# Mutating a minibinder against a TNase-like protein

The target is the TNase-like domain-containing protein from *Clostridium chromiireducens*.

Target sequence: MYEDNNARSAVITNIVDGDTFEADVKLGYGVTVNLRFRIFGINTPEVFGPEKENGIISKEFVVEKFLNRTVTIVNKGLDSFRRNLADVYFDSNGVQASLGELLCTQGLAEHKSYK

Starting binder: DDDDDEDDTEEGRERREKRNKRRLRAALKAAKHLYNQAKRKLNEEGTDSLRKIVEKIERLMRSLKKVKPSGKGARKQLRKFYKELARIMSEFVQ

Predicted starting complex, target first:
């Protein structure tokens, strides 16, 4: 029995904010779909409200480095607001790296604390 | 708030200044964080590319400290610096 690991190649087509993006996801059989994702397990500052300036910095970084870039998306299902959750991986000089971890390391996001 | 530079009322100037102070604080905080990371890596590896990155961050921080949040056009200045910070971050991270 084949088990689907939910990993798909995708091209990031739009950055909504530092933890939310849209990508053309390759589903196989020549099918590509554009979906919106939230990066699993992290929070970036909101682009609205009192910390929106930090959110803008996070967004600008992701735009500069990841817009139009091919990444691997691992679907983690839907959150309580029915948004697609994903782990996102990219090639960093031949080594697989996590976008969520990169954002946290750069001080642009925080790991989500489960309540 | 996107039309800040066009609102010449006292209330508009106060809103503009408050937002730009937040923008400046955020940019300086992020630039200092990147600076500390880049300086640590420069001390460890000592490459010319890291030296240039540190110099770019130093110039950016000096320029940010000169921004007057109450000034007309400060928003455009800060947006330019956000983009420059993002470019430097992109160069620094692999």
């Amino acid at each position: 029995m084949y088990e689907d690991n939910n990993a798909r190649s995708a091209v990031i087509t739009n950055i909504v904010d530092g933890d939310t993006f849209e990508a053309d996801v390759k589903l196989g059989y020549g099918v590509t779909v554009n979906l919106r994702f939230r990066i699993f397990g992290i929070n970036t500052p909101e682009v609205f409200g009192p910390e929106k300036e930090n959110g803008i910095i996070s967004k600008e970084f992701v735009v500069e480095k990841f817009l139009n870039r091919t990444v691997t998306i691992v679907n983690k299902g839907l959150d309580s607001f029915r948004r697609n959750l994903a782990d996102v991986y990219f090639d960093s000089n031949g080594v697989q790296a996590s976008l969520g971890e990169l954002l946290c390391t750069q001080g642009l996001a925080e790991h989500k604390s489960y309540k | 708030d996107d039309d800040d530079d066009e609102d010449d009322t006292e209330e508009g100037r106060e809103r503009r200044e408050k937002r730009n102070k937040r923008r400046l604080r955020a940019a300086l905080k992020a630039a200092k964080h990147l600076y500390n990371q880049a300086k640590r890596k420069l001390n460890e590896e000592g490459t010319d590319s890291l030296r240039k990155i540190v110099e770019k961050i130093e110039r950016l921080m000096r320029s940010l400290k000169k921004v007057k949040p109450s000034g007309k056009g400060a928003r455009k200045q800060l947006r330019k610096f956000y983009k420059e910070l993002a470019r430097i971050m992109s160069e620094f991270v692999q």

All structures and outcomes here are computed predictions, untested by experiment.

## Step 1: R19Q+Y82F+Q94M

Q: Binder Arg19 grazes target Lys52 and Glu53, binder Tyr82 rests on target Ile56 and Ile57, and the binder's terminal Gln94 hydrogen-bonds to target Ser92 and Asn93. True or false: R19Q+Y82F+Q94M would favor binding.

A: False; predicted binding falls sharply, with no reliable bound pose. No single mutation can be blamed, and the starting binder remains the parent sequence.

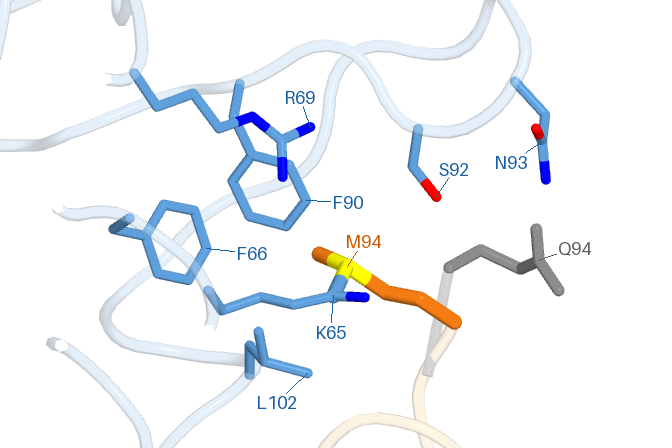
Q94M near target Ser92 and Asn93, with the old side chain gray, the new one orange and target residues blue. Each close-up shows one of several predicted models, with close polar atoms joined by dashes; the text goes by what most predictions agree on, which may be fewer bonds.

## Step 2: I53T

Q: Binder Ile53, in helix 3, has no lasting target contact. Is I53T worth synthesizing for tighter binding?

A: No, it is predicted to bind far worse, with no clear pose. Contacts don't explain this, though a small polar threonine might loosen the binder's own fold.

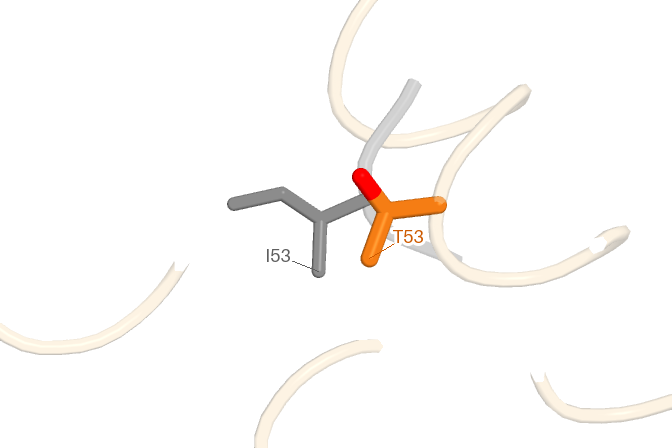
I53T, with no target residue near enough to draw.

## Step 3: R23K+A27G+K65R

Q: In binder helix 2, Arg23 lies against target Glu53, near target Lys52, and Ala27 brushes target Ile57. Binder Lys65 makes no steady contact. Will R23K+A27G+K65R let the binder engage more strongly?

A: No, far less strongly in the prediction, and its placement becomes uncertain. Glycine may destabilize the helix, but its effect is not isolated.

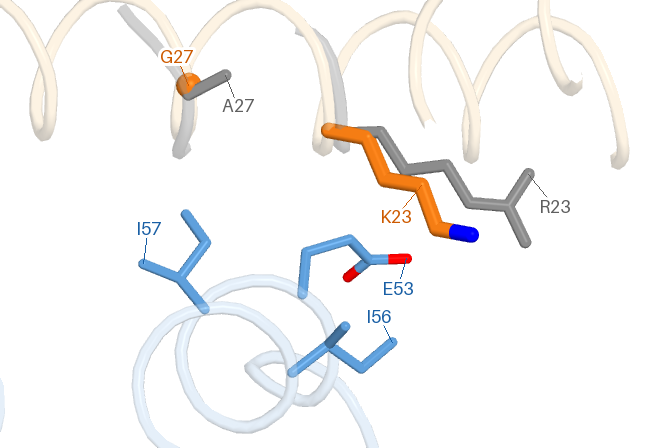
R23K+A27G overlaid on the earlier pose, beside target Glu53, Ile56 and Ile57.

## Step 4: D1T+R22L+L85M

Q: Binder Asp1 and Arg22 form salt bridges with target Lys52 and Glu53 respectively, while binder Leu85 skims target Ile57. Would you keep D1T+R22L+L85M or drop it?

A: Drop it; predicted binding suffers badly, and no dependable pose emerges. Removing both charge pairs may contribute.

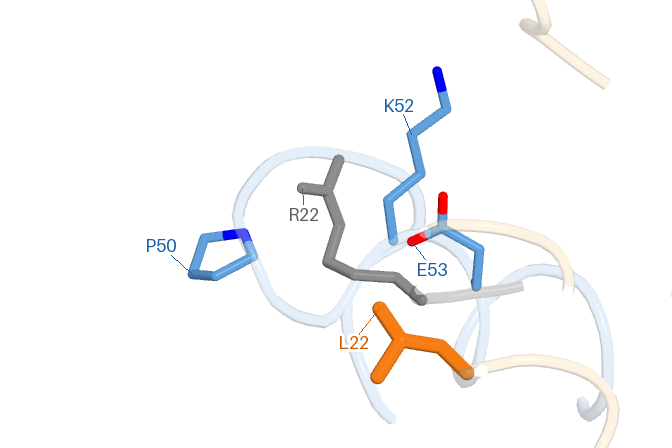
R22L beside target Pro50, Lys52 and Glu53.

## Step 5: H33R

Q: Binder His33, in helix 2, sits against target Gln106 and hydrogen-bonds to its backbone. In what direction, if any, would H33R move binding?

A: No direction; predicted binding stays about level, and the mutation is not kept. Arginine only grazes target Thr105, Gln106 and Gly107, suggesting that the histidine's hydrogen bond is dispensable here.

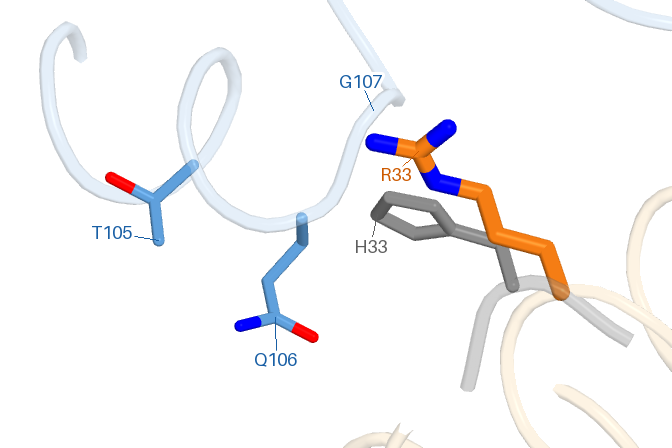
H33R beside target Thr105, Gln106 and Gly107.

## Step 6: Y82L+V93L+Q94L

Q: Binder Val93 nestles among target Phe61, Lys65, Leu102 and Gln106. Binder Tyr82 covers target Ile56 and Ile57, and binder Gln94 bonds to target Ser92 and Asn93. True or false: Y82L+V93L+Q94L would favor binding.

A: False; it is expected to disfavor binding heavily, leaving no trustworthy pose. Leucine cannot replace glutamine's side-chain hydrogen bond, though altered shape at any of these sites could matter.

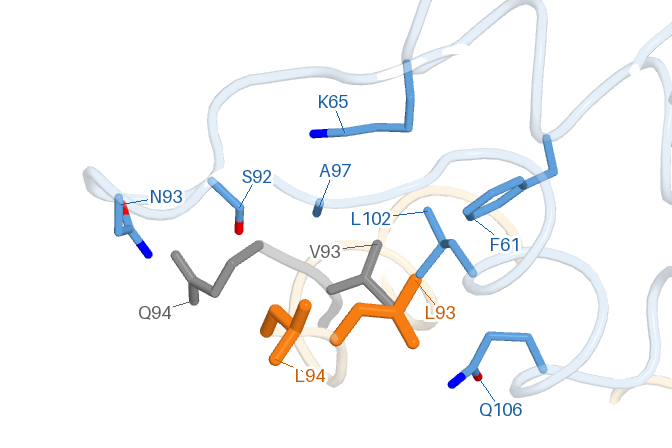
V93L+Q94L near target Phe61, Lys65, Asn93 and Leu102.

## Step 7: D1S

Q: Asp1, in the binder's opening loop, pairs with target Lys52. Is D1S worth synthesizing for tighter binding?

A: Probably not; computed binding looks unchanged, so the parent sequence stands. Serine makes no steady contact, and binder Arg23 replaces Arg22 as the partner of target Glu53. Binder Ala30 leaves target Ile57, and binder His33 loses its hydrogen bond. The terminal salt bridge appears to add little.

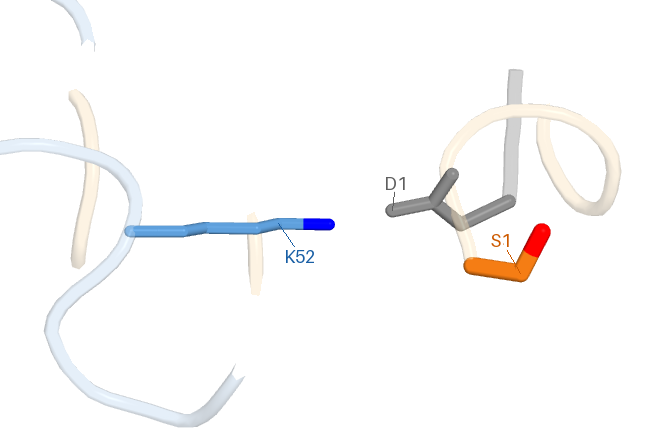
D1S beside target Lys52.

## Step 8: R19L+R22V+V93G

Q: Binder Arg19 brushes target Lys52 and Glu53, binder Arg22 pairs with that glutamate, and binder Val93 sits against target Phe61 and Leu102. Will R19L+R22V+V93G strengthen engagement?

A: No, modelled engagement is far weaker, without a settled pose. Losing valine's nonpolar bulk or the arginines' charge could each be responsible.

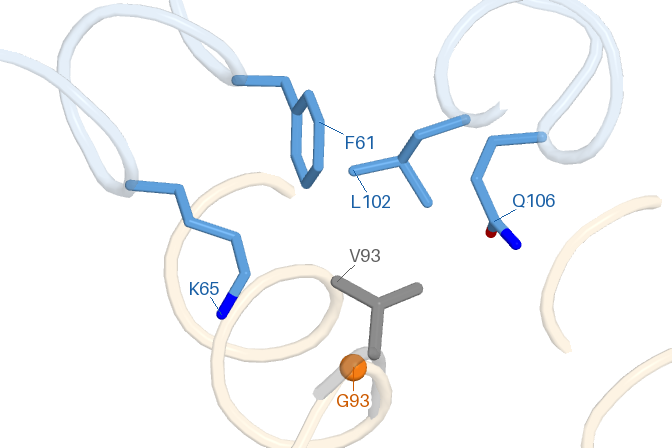
V93G overlaid on the earlier pose, among target Phe61, Lys65, Leu102 and Gln106.

## Step 9: A26Q

Q: Binder Ala26, in helix 2, lightly touches target Glu53, Asn54 and Ile57. Would you keep A26Q or drop it?

A: Drop it; predicted binding suffers, and the binder cannot be placed reliably. There may be too little room for glutamine against the target helix.

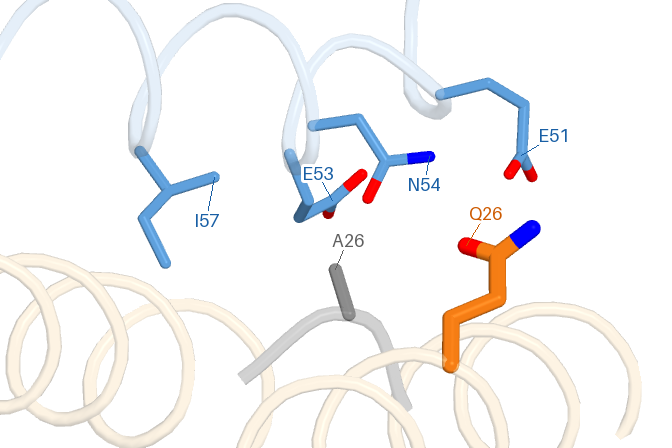
A26Q near target Glu53, Asn54 and Ile57.

## Step 10: Y82R

Q: Binder Tyr82, in helix 4, rests on Ile56 and Ile57 of a target helix. In what direction, if any, would Y82R move binding?

A: Upward, by a large predicted margin, making this the parent sequence. Arginine still lies across both isoleucines and adds a salt bridge to target Glu60. Its hydrocarbon stem and charged tip probably suit a nonpolar patch bordered by an acid.

Elsewhere, binder Arg23 takes over the bridge to target Glu53 from binder Arg22 and no longer crowds the like charge of target Lys52. Binder Gln94 loses some contact with target Asn93.

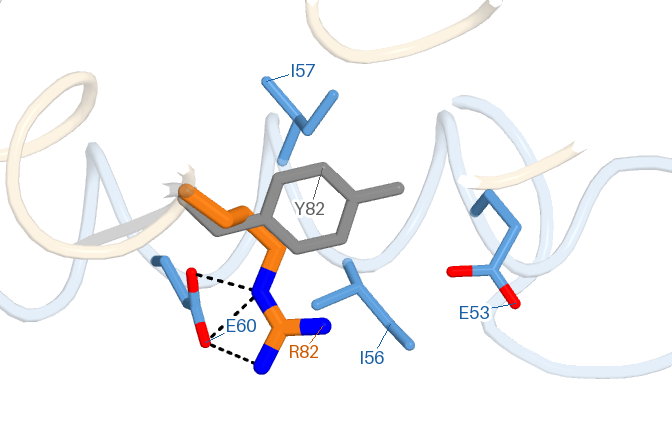
Y82R beside target Ile56, Ile57 and Glu60.

## Step 11: R23A+H33K+F92M

Q: Binder Arg23 now pairs with target Glu53. Binder His33 bonds to target Gln106, which binder Phe92 grazes. True or false: relative to the parent sequence, R23A+H33K+F92M would favor binding.

A: False; predicted binding drops steeply. The alanine only skims target Glu53, the lysine only skims target Gly107, and the methionine has no steady contact. Binder Arg22 recovers the bridge to target Glu53, but binder Lys83 loses one to target Glu60. The lost polar contacts together may explain the decline.

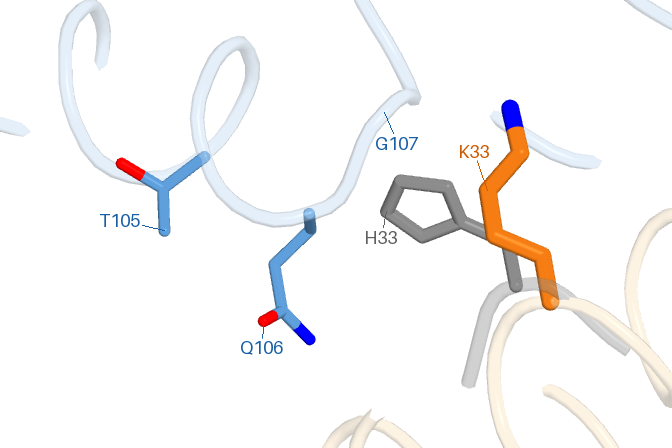
H33K beside target Thr105, Gln106 and Gly107.

## Step 12: S90W

Q: Binder Ser90, in helix 4, touches target Glu64 and Lys65, with a backbone hydrogen bond to the latter. Is S90W worth synthesizing for tighter binding?

A: No, it is expected to bind far worse. Tryptophan additionally reaches target Phe61, Phe66, Phe90 and Leu102, yet binder Ala30 loses its contact with target Ile57, and binder Lys83 and Ala86 lose theirs with target Glu60. The bulky ring may pry the neighboring interface apart.

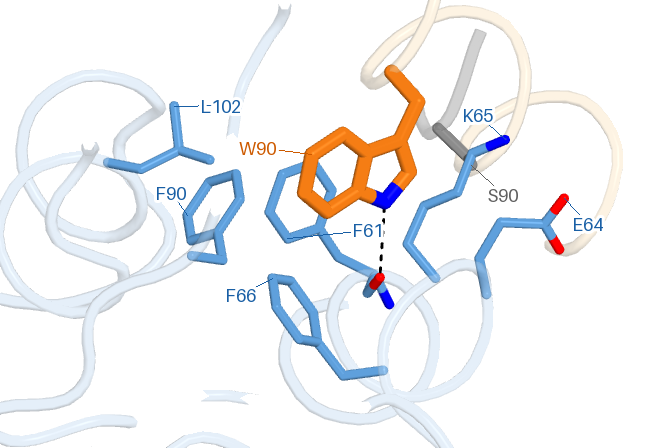
S90W among target Phe61, Lys65, Phe66, Phe90 and Leu102.

## Step 13: A27I+H33R+K68D

Q: Binder Ala27 brushes target Ile57, binder His33 bonds to the backbone of target Gln106, and binder Lys68 sits in a loop without steady target contact. Will A27I+H33R+K68D let the binder engage more strongly?

A: Yes, more strongly by prediction, and all three mutations join the parent sequence. Arginine hydrogen-bonds to the backbones of target Gln106 and Gly107, while the isoleucine still only brushes target Ile57 and the aspartate makes no steady contact. The added bond may help, but H33R alone is neutral on the starting binder, so credit stays with the set.

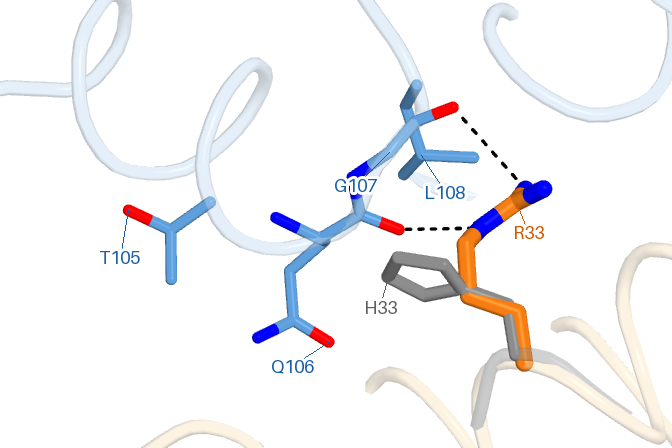
H33R beside target Thr105, Gln106, Gly107 and Leu108.

## Step 14: Q94N

Q: Binder Gln94 touches and hydrogen-bonds to Asn93 in a target loop. Would you keep Q94N or drop it?

A: Either way; predicted binding hardly shifts, and the parent sequence stays. Asparagine still touches target Asn93 and makes a backbone hydrogen bond with target Ser92, apparently an even trade.

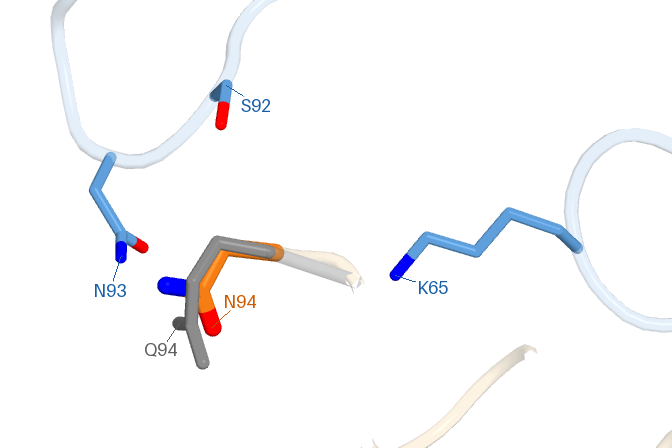
Q94N near target Lys65, Ser92 and Asn93.

## Step 15: A86N

Q: Binder Ala86, in helix 4, sits against target Glu60. In what direction, if any, would A86N move binding?

A: Downward, in the prediction. Asparagine keeps that contact, touches target Phe61 and hydrogen-bonds to its backbone. Fitting a larger polar group between the helices may cost more than the bond repays.

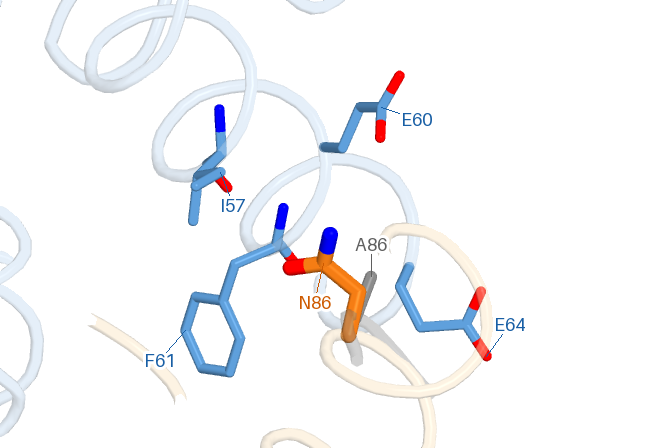
A86N near target Ile57, Glu60, Phe61 and Glu64.

## Step 16: V93H

Q: Val93, in the binder's tail, nestles among target Phe61, Lys65, Leu102 and Gln106. True or false: V93H would favor binding.

A: False; it is predicted to disfavor binding. Histidine keeps those neighbors and hydrogen-bonds to target Gln106, as does binder Gln37. However, binder Ser90 loses its bond to target Lys65, and binder Gln94 swaps its side-chain bond to target Asn93 for a backbone one. This partly nonpolar site probably suits compact valine better.

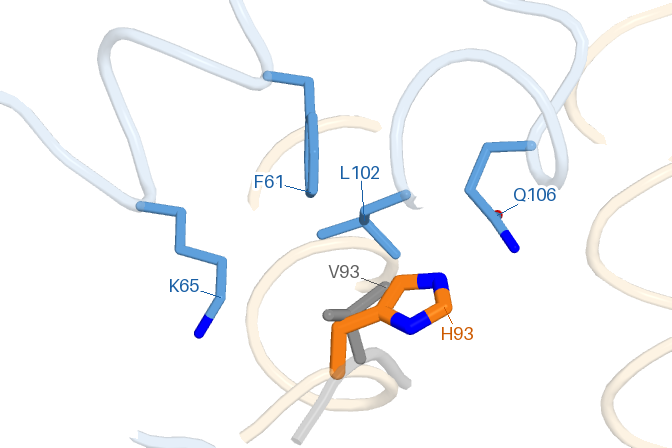
V93H among target Phe61, Lys65, Leu102 and Gln106.

## The resulting design

The best design carries A27I+H33R+K68D+Y82R and is predicted to bind far better than the start, with a confidently modelled interface.

Final sequence: DDDDDEDDTEEGRERREKRNKRRLRAILKAAKRLYNQAKRKLNEEGTDSLRKIVEKIERLMRSLKKVDPSGKGARKQLRKFRKELARIMSEFVQ

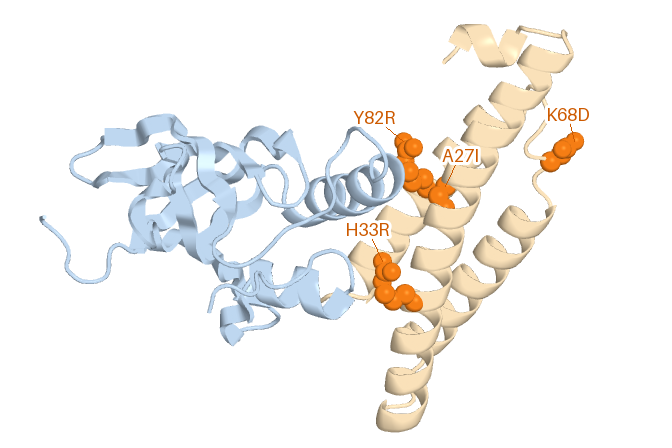
The final complex, with the target pale blue, the binder pale orange and the changed side chains as orange spheres.

## What this target wants

The predictions most clearly favor arginine at binder position 82, spanning target Ile56 and Ile57 to reach Glu60. The favored design also meets target Glu53 and Glu60 with the positive charges of binder Arg23 and Lys83. Nonpolar binder Met89 and Val93 cover target Phe61 and nearby leucines, while the long polar side chains of binder Arg33 and Gln37 reach the target backbone from Thr105 to Gly107. Either amide serves at binder position 94.

The predictions also favor keeping binder positions 26, 86 and 90 small and preserving binder Ile53, despite its lack of target contact. They disfavor histidine at 93 and added bulk where the helices meet, even when it brings new contacts.